Q: The target is an alpha/beta superfamily hydrolase from Amycolatopsis methanolica, possibly just one domain: MRLTLDGTPIDYQERGDGPPLLLLPGGAGHADIFDGLAAHLADHYRVAAMSSRLVSARQNGDQHPRVYAEDALGLIDALFDEPPAVFGFSAGAITTLDLLARHPERVRLAVVHEPPVAWTKRRG

The starting binder is a nanobody: QVQLQESGGGLVQAGGSLRLSCAASGNIPSDEIMGWYRQAPGKEREFVAAIVTEGVTAYADSVKGRFTISRDNAKNTVYLQMNSLKPEDTAVYYCASLYDGYWGQGTQVTVSS

Structure prediction before any mutation:
């Protein structure tokens, strides 16, 4: 599935019914990394797994985490009538922390797992 | 460019407390995510805590309720208050800027039984 957020395409997958849950990916940026987890959680939640704009829009190089957090916010607004729970893994944990710091009222609760110091591998 | 320098490590008895500081030599944006990581001998470096702004923090499960991360943007300094220390907390503790990817050189924490 795809939404356009401020001219940027964002891919996502959605499963199940119930309380809303958003999954934010790690460094590869593909929502399908969550296929197994989303299938398990879909028994109890309406699960959305976001692909990053690096994948959906074919952008090169990392963006500031705020950019990824604004994408997540736009997806939340498009898909859900209430603030979701947000789970962020690796790079998605960084995005989740940024989202929570700037828009705490848009997130019911946040779970972050293994935030990396991730952005420096391309710098010397 | 930013240089990070940890301080406040040392030897402490189990049950004791230490406060680590991480001073930055350059400007750190107020919305940068700052964090603490640790590495025990023979183990991989592991996440301890992160902070973005006042009230937005994350902790590893092994330190929740015992450790508190805080930040003073006016001083370009991040703190880690470590209470109820255990021998398994023995490690080199590193400060990091998670977006920009700077690392400190580390400070040794040794918790004796």
């Amino acid at each position: 599935m795809r939404l356009t957020l401020d001219g940027t395409p964002i891919d996502y997958q959605e499963r199940g019914d119930g309380p809303p849950l958003l999954l934010l990916p790690g460094g590869a940026g593909h929502a399908d990394i969550f296929d197994g987890l989303a299938a398990h959680l879909a028994d109890h939640y309406r699960v959305a797994a976001m692909s990053s704009r690096l994948v959906s829009a074919r952008q090169n190089g990392d963006q500031h985490p705020r950019v990824y957090a604004e994408d997540a916010l736009g997806l939340i607004d498009a898909l859900f009538d209430e603030p979701p729970a947000v789970f962020g893994f690796s790079a998605g944990a960084i995005t989740t922390l940024d989202l929570l710091a700037r828009h705490p009222e848009r997130v019911r609760l946040a779970v972050v797992h293994e935030p990396p110091v991730a952005w420096t591998k391309r710098r010397g | 460019q930013v240089q990070l320098q940890e301080s406040g490590g040392g030897l402490v008895q189990a049950g004791g407390s230490l406060r680590l500081s991480c001073a930055a030599s350059g400007n750190i944006p107020s919305d940068e995510i700052m964090g603490w990581y640790r590495q025990a001998p023979g183990k991989e470096r592991e996440f301890v805590a992160a902070i973005v702004t006042e009230g937005v923090t994350a902790y590893a499960d092994s330190v929740k309720g015992r450790f508190t991360i805080s930040r003073d943007n006016a001083k370009n300094t991040v703190y880690l208050q470590m209470n109820s220390l255990k021998p398994e907390d023995t490690a080199v503790y590193y400060c990091a800027s998670l977006y920009d990817g700077y690392w400190g050189q580390g400070t040794q924490v040794t918790v004796s039984s």

How does it sit?

A: The structures and all effects on binding are computed predictions, not measurements. Residues are numbered sequentially along each chain, not by an antibody scheme.

The binder's Ile33 (CDR1), Val52 and Val56 (CDR2) cover helical target residues Ile94, Leu97, Leu100 and Ala101, while its Asp31 forms a salt bridge with target Arg66. Framework residues Tyr37, Phe47 and Trp103, with Leu98 of CDR3, meet a target loop at Pro115 and Val117. The binder's Tyr99 lies against target His64, Pro65 and Ile94 and hydrogen-bonds to target Asp98.

Q: The first round changes the binder's Leu98 to Phe in CDR3. What happens?

A: The variant is predicted to bind more weakly. Leucine rests on target Val117, whereas phenylalanine yields no reliable pose. The larger ring may not settle among its present neighbors, so the starting sequence remains the working design.

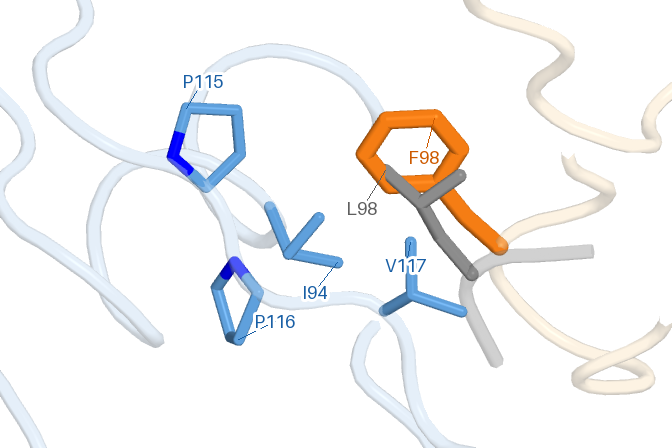
Leu98 to Phe near target Ile94 and Pro115 to Val117, with the old side chain gray, the new one orange and target residues blue. These views use one predicted model apiece and draw its polar contacts as dashes; the text counts only contacts that most of the models share.

Q: What about Ala50 to Tyr in CDR2, with Leu98 to Phe and Tyr102 to Trp in CDR3?

A: These are predicted to impair binding severely. Ala50 and Tyr102 only graze target Leu97 and Arg123, respectively. All three side chains grow, so crowding is plausible, but the pose is too uncertain to show it.

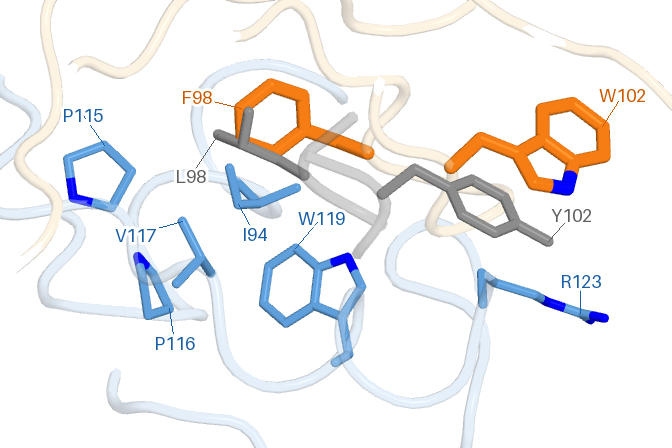
Leu98 to Phe and Tyr102 to Trp, with target Ile94, Pro115 to Val117, Trp119 and Arg123.

Q: And Asp31 to Gln, Ala58 to Glu and Ala96 to Met, one in each CDR?

A: Binding is predicted to diminish sharply, and the pose becomes unreliable. Glutamine lacks the charge that pairs with target Arg66, glutamate brings charge near the nonpolar target Leu97 and Val112, and methionine adds bulk beside target Val117. Any of these could contribute.

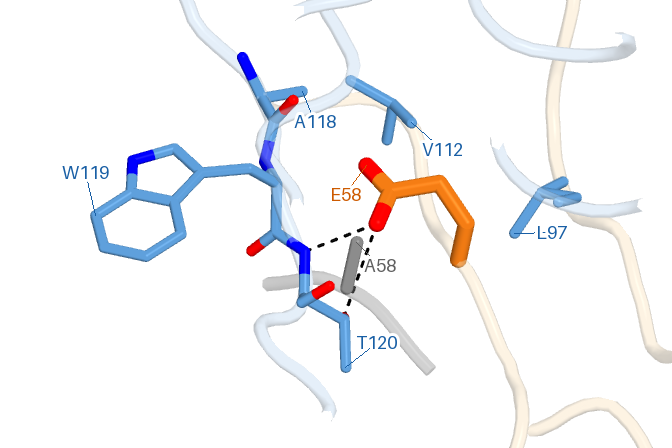
Ala58 to Glu, with target Leu97, Val112 and Ala118 to Thr120.

Q: Suppose Asp31 to Asn joins Leu98 to Phe and Asp100 to Gly?

A: That variant is predicted to bind much more weakly, with no dependable placement. Asparagine keeps aspartate's size but cannot form the salt bridge to target Arg66. Glycine may also loosen CDR3, where Asp100 brushes target Trp119 and Arg123.

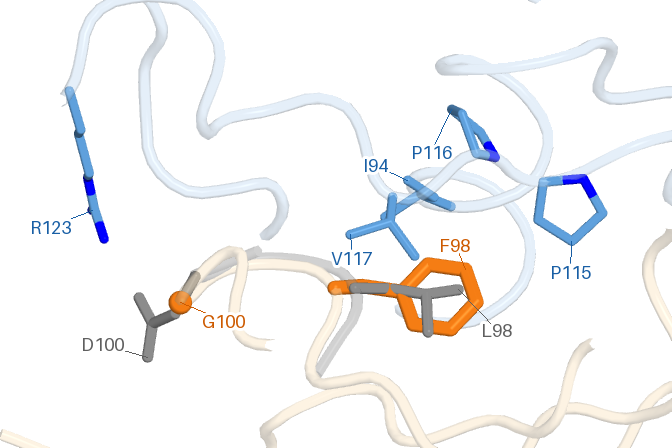
Leu98 to Phe and Asp100 to Gly, laid onto the earlier pose, with target Ile94, Pro115 to Val117 and Arg123.

Q: What does Ala96 to Pro do at the base of CDR3?

A: It is predicted to impair binding. Alanine lightly touches target Val117, and proline leaves the pose unresolved. Its ring restricts the backbone and removes a hydrogen-bond donor, which may distort the loop's base.

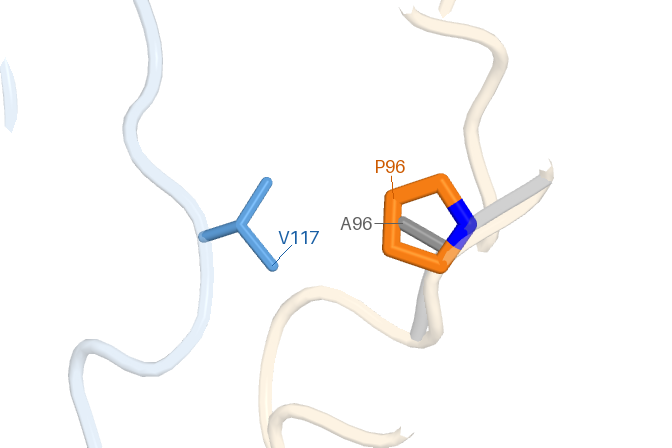
Ala96 to Pro beside target Val117.

Q: How do Ile33 to Trp, Tyr99 to Lys and Gly101 to Asp fare?

A: They are predicted to diminish binding greatly, leaving no trustworthy pose. Tryptophan may be too large for Ile33's place against target Ile94 and Leu97. The other two substitutions put charges near nonpolar surface, at target Pro65 and Val117.

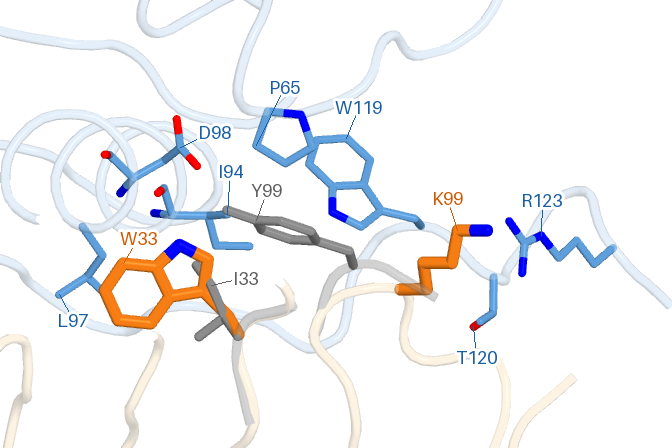
Tyr99 to Lys and Ile33 to Trp, laid onto the earlier pose, with target residues including Pro65, Ile94, Leu97 and Asp98.

Q: And Ile33 to Leu, Thr57 to Leu in CDR2, and Asp100 to Gln?

A: Again the design is predicted to bind far more weakly, without a settled pose. Leucine branches differently from isoleucine and may fit target Ile94 and Leu97 less well. Thr57 and Asp100 make only glancing contacts, so the cause is unclear.

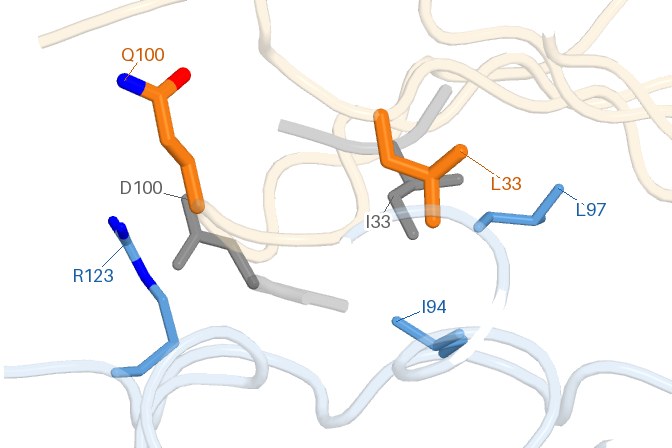
Ile33 to Leu and Asp100 to Gln, with target Ile94, Leu97 and Arg123.

Q: What follows from Val56 to Ile, Tyr99 to Gly and Asp100 to Leu?

A: The set is predicted to impair binding heavily, and its placement is uncertain. Glycine removes the whole side chain that covers target His64, Pro65 and Ile94, while isoleucine adds bulk against target Leu100 and Ala101. Their effects cannot be separated from the change at binder position 100.

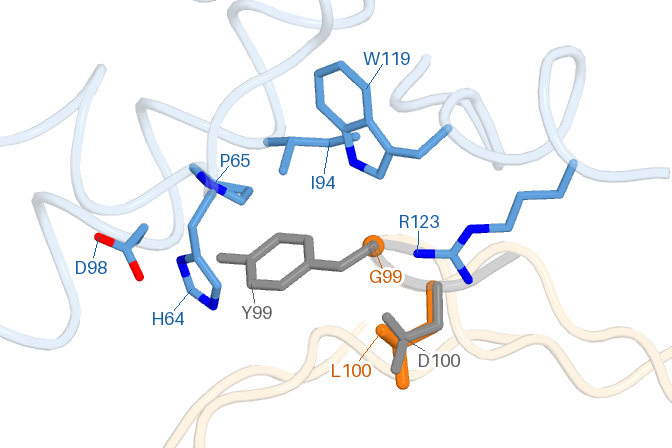
Tyr99 to Gly and Asp100 to Leu, laid onto the earlier pose, with target residues including His64, Pro65, Ile94 and Asp98.

Q: What about Gly55 to Phe in CDR2, with Ala96 to Val and Leu98 to Phe?

A: This combination is predicted to improve binding and becomes the working design. Val96 makes fuller contact with target Val117 than alanine does. Phe98 extends leucine's reach from Val117 to target Ile94, Pro115 and Pro116, and its backbone hydrogen-bonds to that of target Ala118. Position 55 has no consistent contact before or after. Since Phe98 alone is unfavorable, its fit seems to depend on a companion, perhaps the nearby Val96.

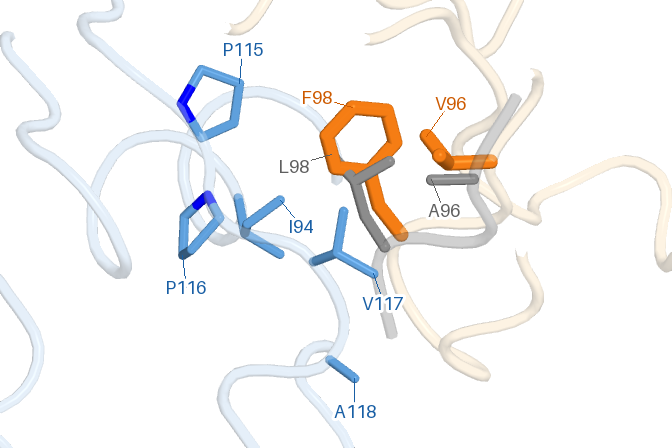
Leu98 to Phe and Ala96 to Val, with target Ile94 and Pro115 to Ala118.

Q: From there, what of Ala58 to Asn, Val96 to Ala and Asp100 to Leu?

A: Binding is predicted to diminish markedly, with no credible pose. Restoring alanine trims the side chain that meets target Val117 and may support Phe98. Asparagine also places a polar group near target Leu97 and Val112, so the reversal cannot take sole blame.

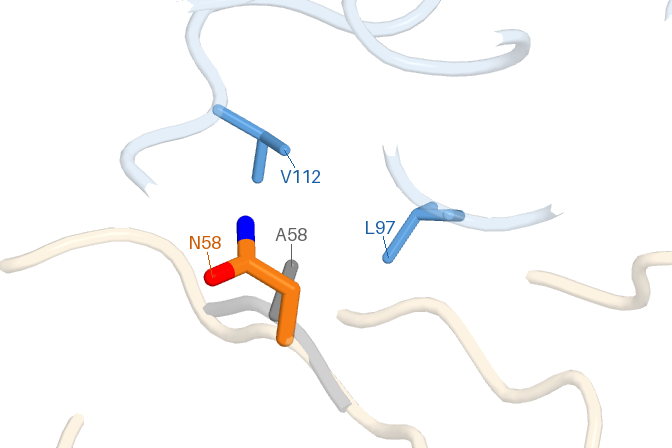
Ala58 to Asn near target Leu97 and Val112.

Q: And Phe98 to Ile, Tyr99 to Phe and Gly101 to Asp, all in CDR3?

A: These are predicted to impair binding strongly, and the pose is doubtful. Isoleucine probably cannot span the surface from target Ile94 to Val117 as the ring does. Phe99 lacks the hydroxyl for target Asp98, and Asp101 brings charge near target Val117 and Ala118.

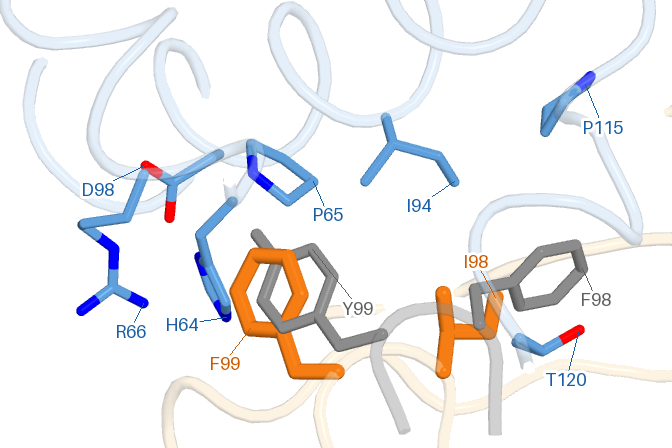
Tyr99 to Phe and Phe98 to Ile, with target residues including His64, Pro65, Ile94, Asp98 and Pro115.

Q: How about Val52 to Arg in CDR2, with Tyr99 to Asp and Asp100 to Tyr?

A: The result is predicted to bind much more weakly and has no clear placement. A long, charged arginine replaces the small valine against target Ala101. Aspartate at 99 could be repelled by target Asp98, though neither explanation is isolated.

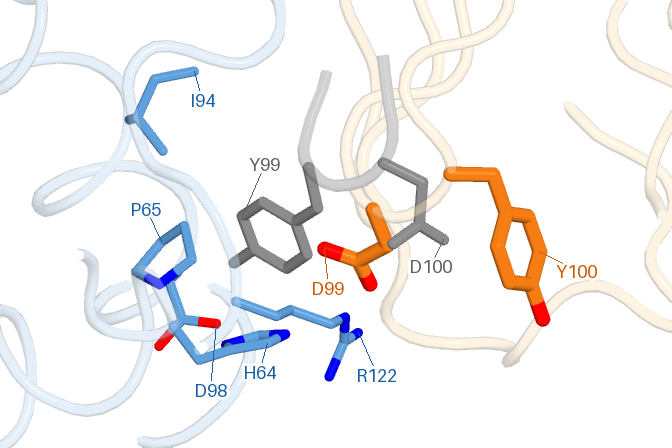
Tyr99 to Asp and Asp100 to Tyr, laid onto the earlier pose, with target His64, Pro65, Ile94, Asp98 and Arg122.

Q: What does Tyr99 to Val do alone?

A: It is predicted to diminish binding substantially, leaving the pose in doubt. Valine is nonpolar but short, and may not reach across target His64 and Pro65. It also cannot hydrogen-bond to target Asp98.

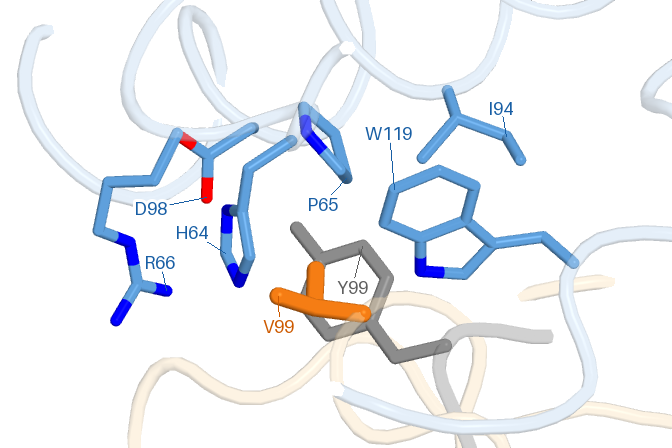
Tyr99 to Val, with target His64 to Arg66, Ile94, Asp98 and Trp119.

Q: And Val56 to Ala alone, in CDR2?

A: Binding is predicted to stay about the same, so the substitution is not kept. Valine here meets target Leu97 and Leu100, whereas alanine meets Leu100 and Ala101. The binder's Thr53 and Ala58 gain contact with target Ala101 and Val112, respectively, perhaps offsetting the lost bulk.

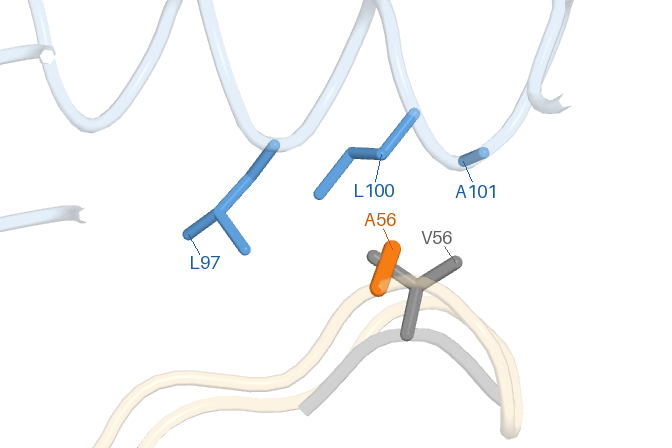
Val56 to Ala beside target Leu97, Leu100 and Ala101.

Q: What if Val56 to Ala comes with Thr53 to Asn and Thr57 to Ile?

A: Together they are predicted to boost binding greatly, and all three enter the working design. Where threonine only skims target Ala101, Asn53 rests against it and hydrogen-bonds to its backbone. Ala56 touches target Leu97, Leu100 and Ala101, and Ile57 gains a faint contact with Leu97. The binder's Phe55 now reaches target Pro104, and its Ala58 meets Val112. Because Ala56 alone is neutral, the gain probably needs Asn53, Ile57 or both.

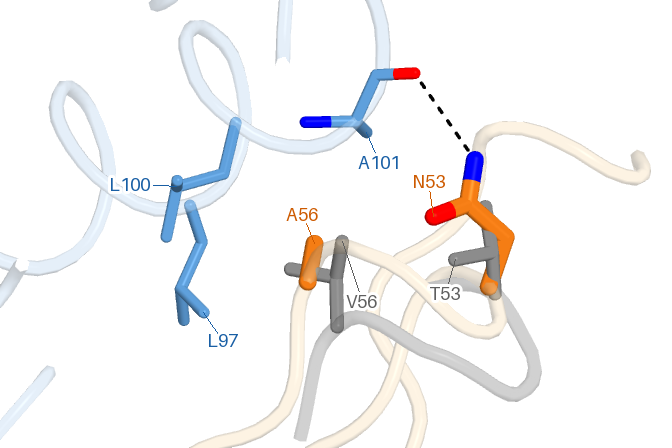
Val56 to Ala and Thr53 to Asn, with target Leu97, Leu100 and Ala101.

Q: What comes of Asn53 to Met, Ala56 to Ile and Tyr59 to Thr in the same loop?

A: They are predicted to impair binding severely, with no convincing pose. Methionine lacks asparagine's hydrogen-bonding amide for target Ala101, and isoleucine may push CDR2 off the helix. Tyr59 has no lasting target contact, so its part is unclear.

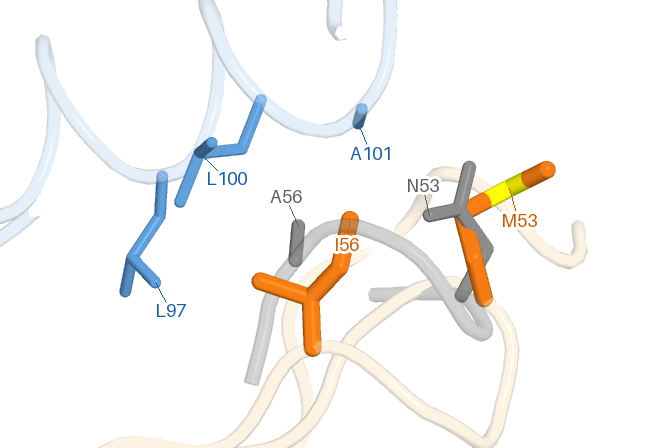
Ala56 to Ile and Asn53 to Met, with target Leu97, Leu100 and Ala101.

Q: And Tyr99 to Ile in CDR3?

A: This variant is predicted to bind more tightly and becomes the working design. Isoleucine keeps the contacts with target His64 and Pro65 but loses Ile94 and the hydrogen bond to Asp98, so contacts alone do not explain the gain. Its extra carbon may give it reach that valine lacks, although CDR2 also differs between those two rounds.

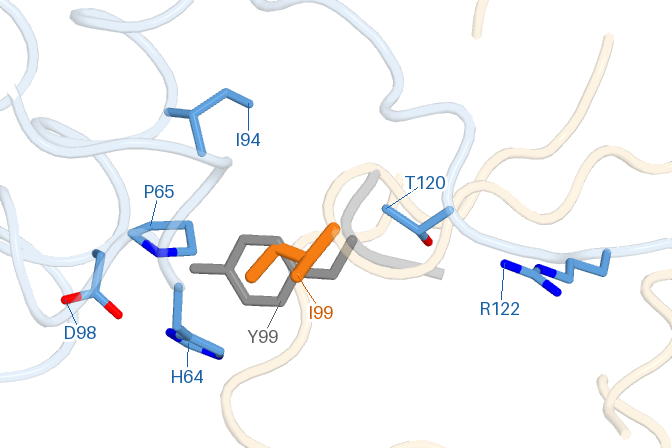
Tyr99 to Ile, with target residues including His64, Pro65, Ile94 and Asp98.

Q: What about Ala58 to Glu, Phe98 to Leu and Asp100 to His?

A: Binding is predicted to diminish steeply, the pose is unreliable, and none is kept. Glutamate puts charge against target Val112, and leucine gives up the ring spread over target Ile94 and Pro115 to Val117. Asp100 has only marginal contact with target Ala118 and Lys121, so histidine's role is hard to judge.

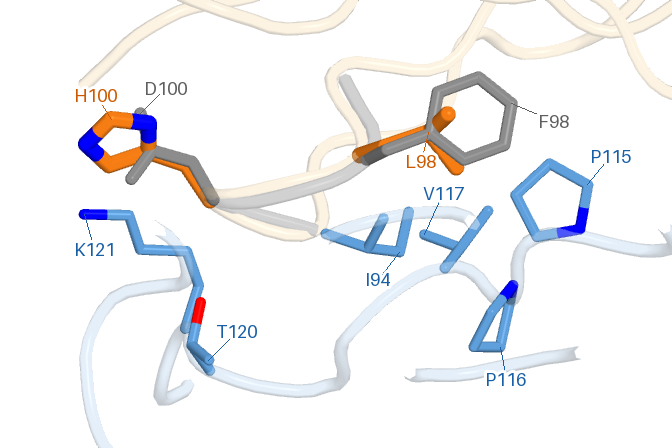
Phe98 to Leu and Asp100 to His, laid onto the earlier pose, with target Ile94, Pro115 to Val117, Thr120 and Lys121.

Q: Which design is best overall?

A: The one carrying Asn53, Phe55, Ala56, Ile57, Val96, Phe98 and Ile99. It has a confidently modelled interface and is predicted to bind far more tightly than the start: QVQLQESGGGLVQAGGSLRLSCAASGNIPSDEIMGWYRQAPGKEREFVAAIVNEFAIAYADSVKGRFTISRDNAKNTVYLQMNSLKPEDTAVYYCVSFIDGYWGQGTQVTVSS

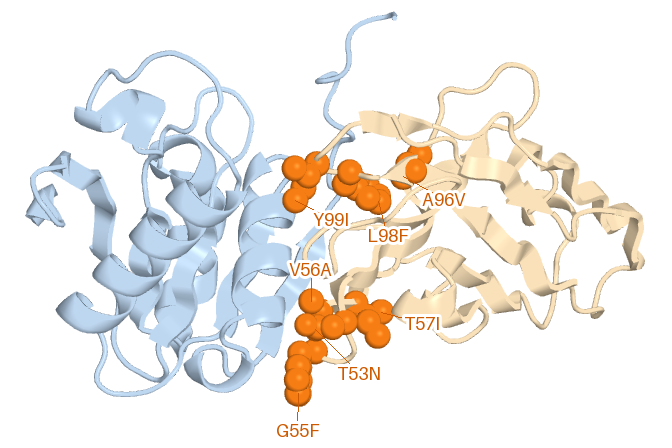
The final complex, with the target pale blue, the binder pale orange and side chains that differ from the start as orange spheres.

Q: What does this target want from a binder?

A: The predictions favor a closely fitted, mostly nonpolar surface with a few polar anchors. For the target's Pro115 to Ala118 loop, they favor binder Phe98 in the company of Val96, alongside framework Tyr37, Phe47 and Trp103. For its helices, they favor Ile33 and Val52, a small Ala56, Phe55 at target Pro104, and Ile99 at target His64 and Pro65. The polar anchors are Asp31's salt bridge to target Arg66 and hydrogen bonds from Tyr37, Asn53 and Phe98 to the target's backbone.

The predictions disfavor proline at binder position 96, valine at 99, and Phe98 introduced alone. Less certainly, because these changes come only in combinations, they argue against removing Asp31's charge, enlarging 33 or 56, putting polar groups at 58, replacing Asp100, or adding charge at 52, 99 or 101.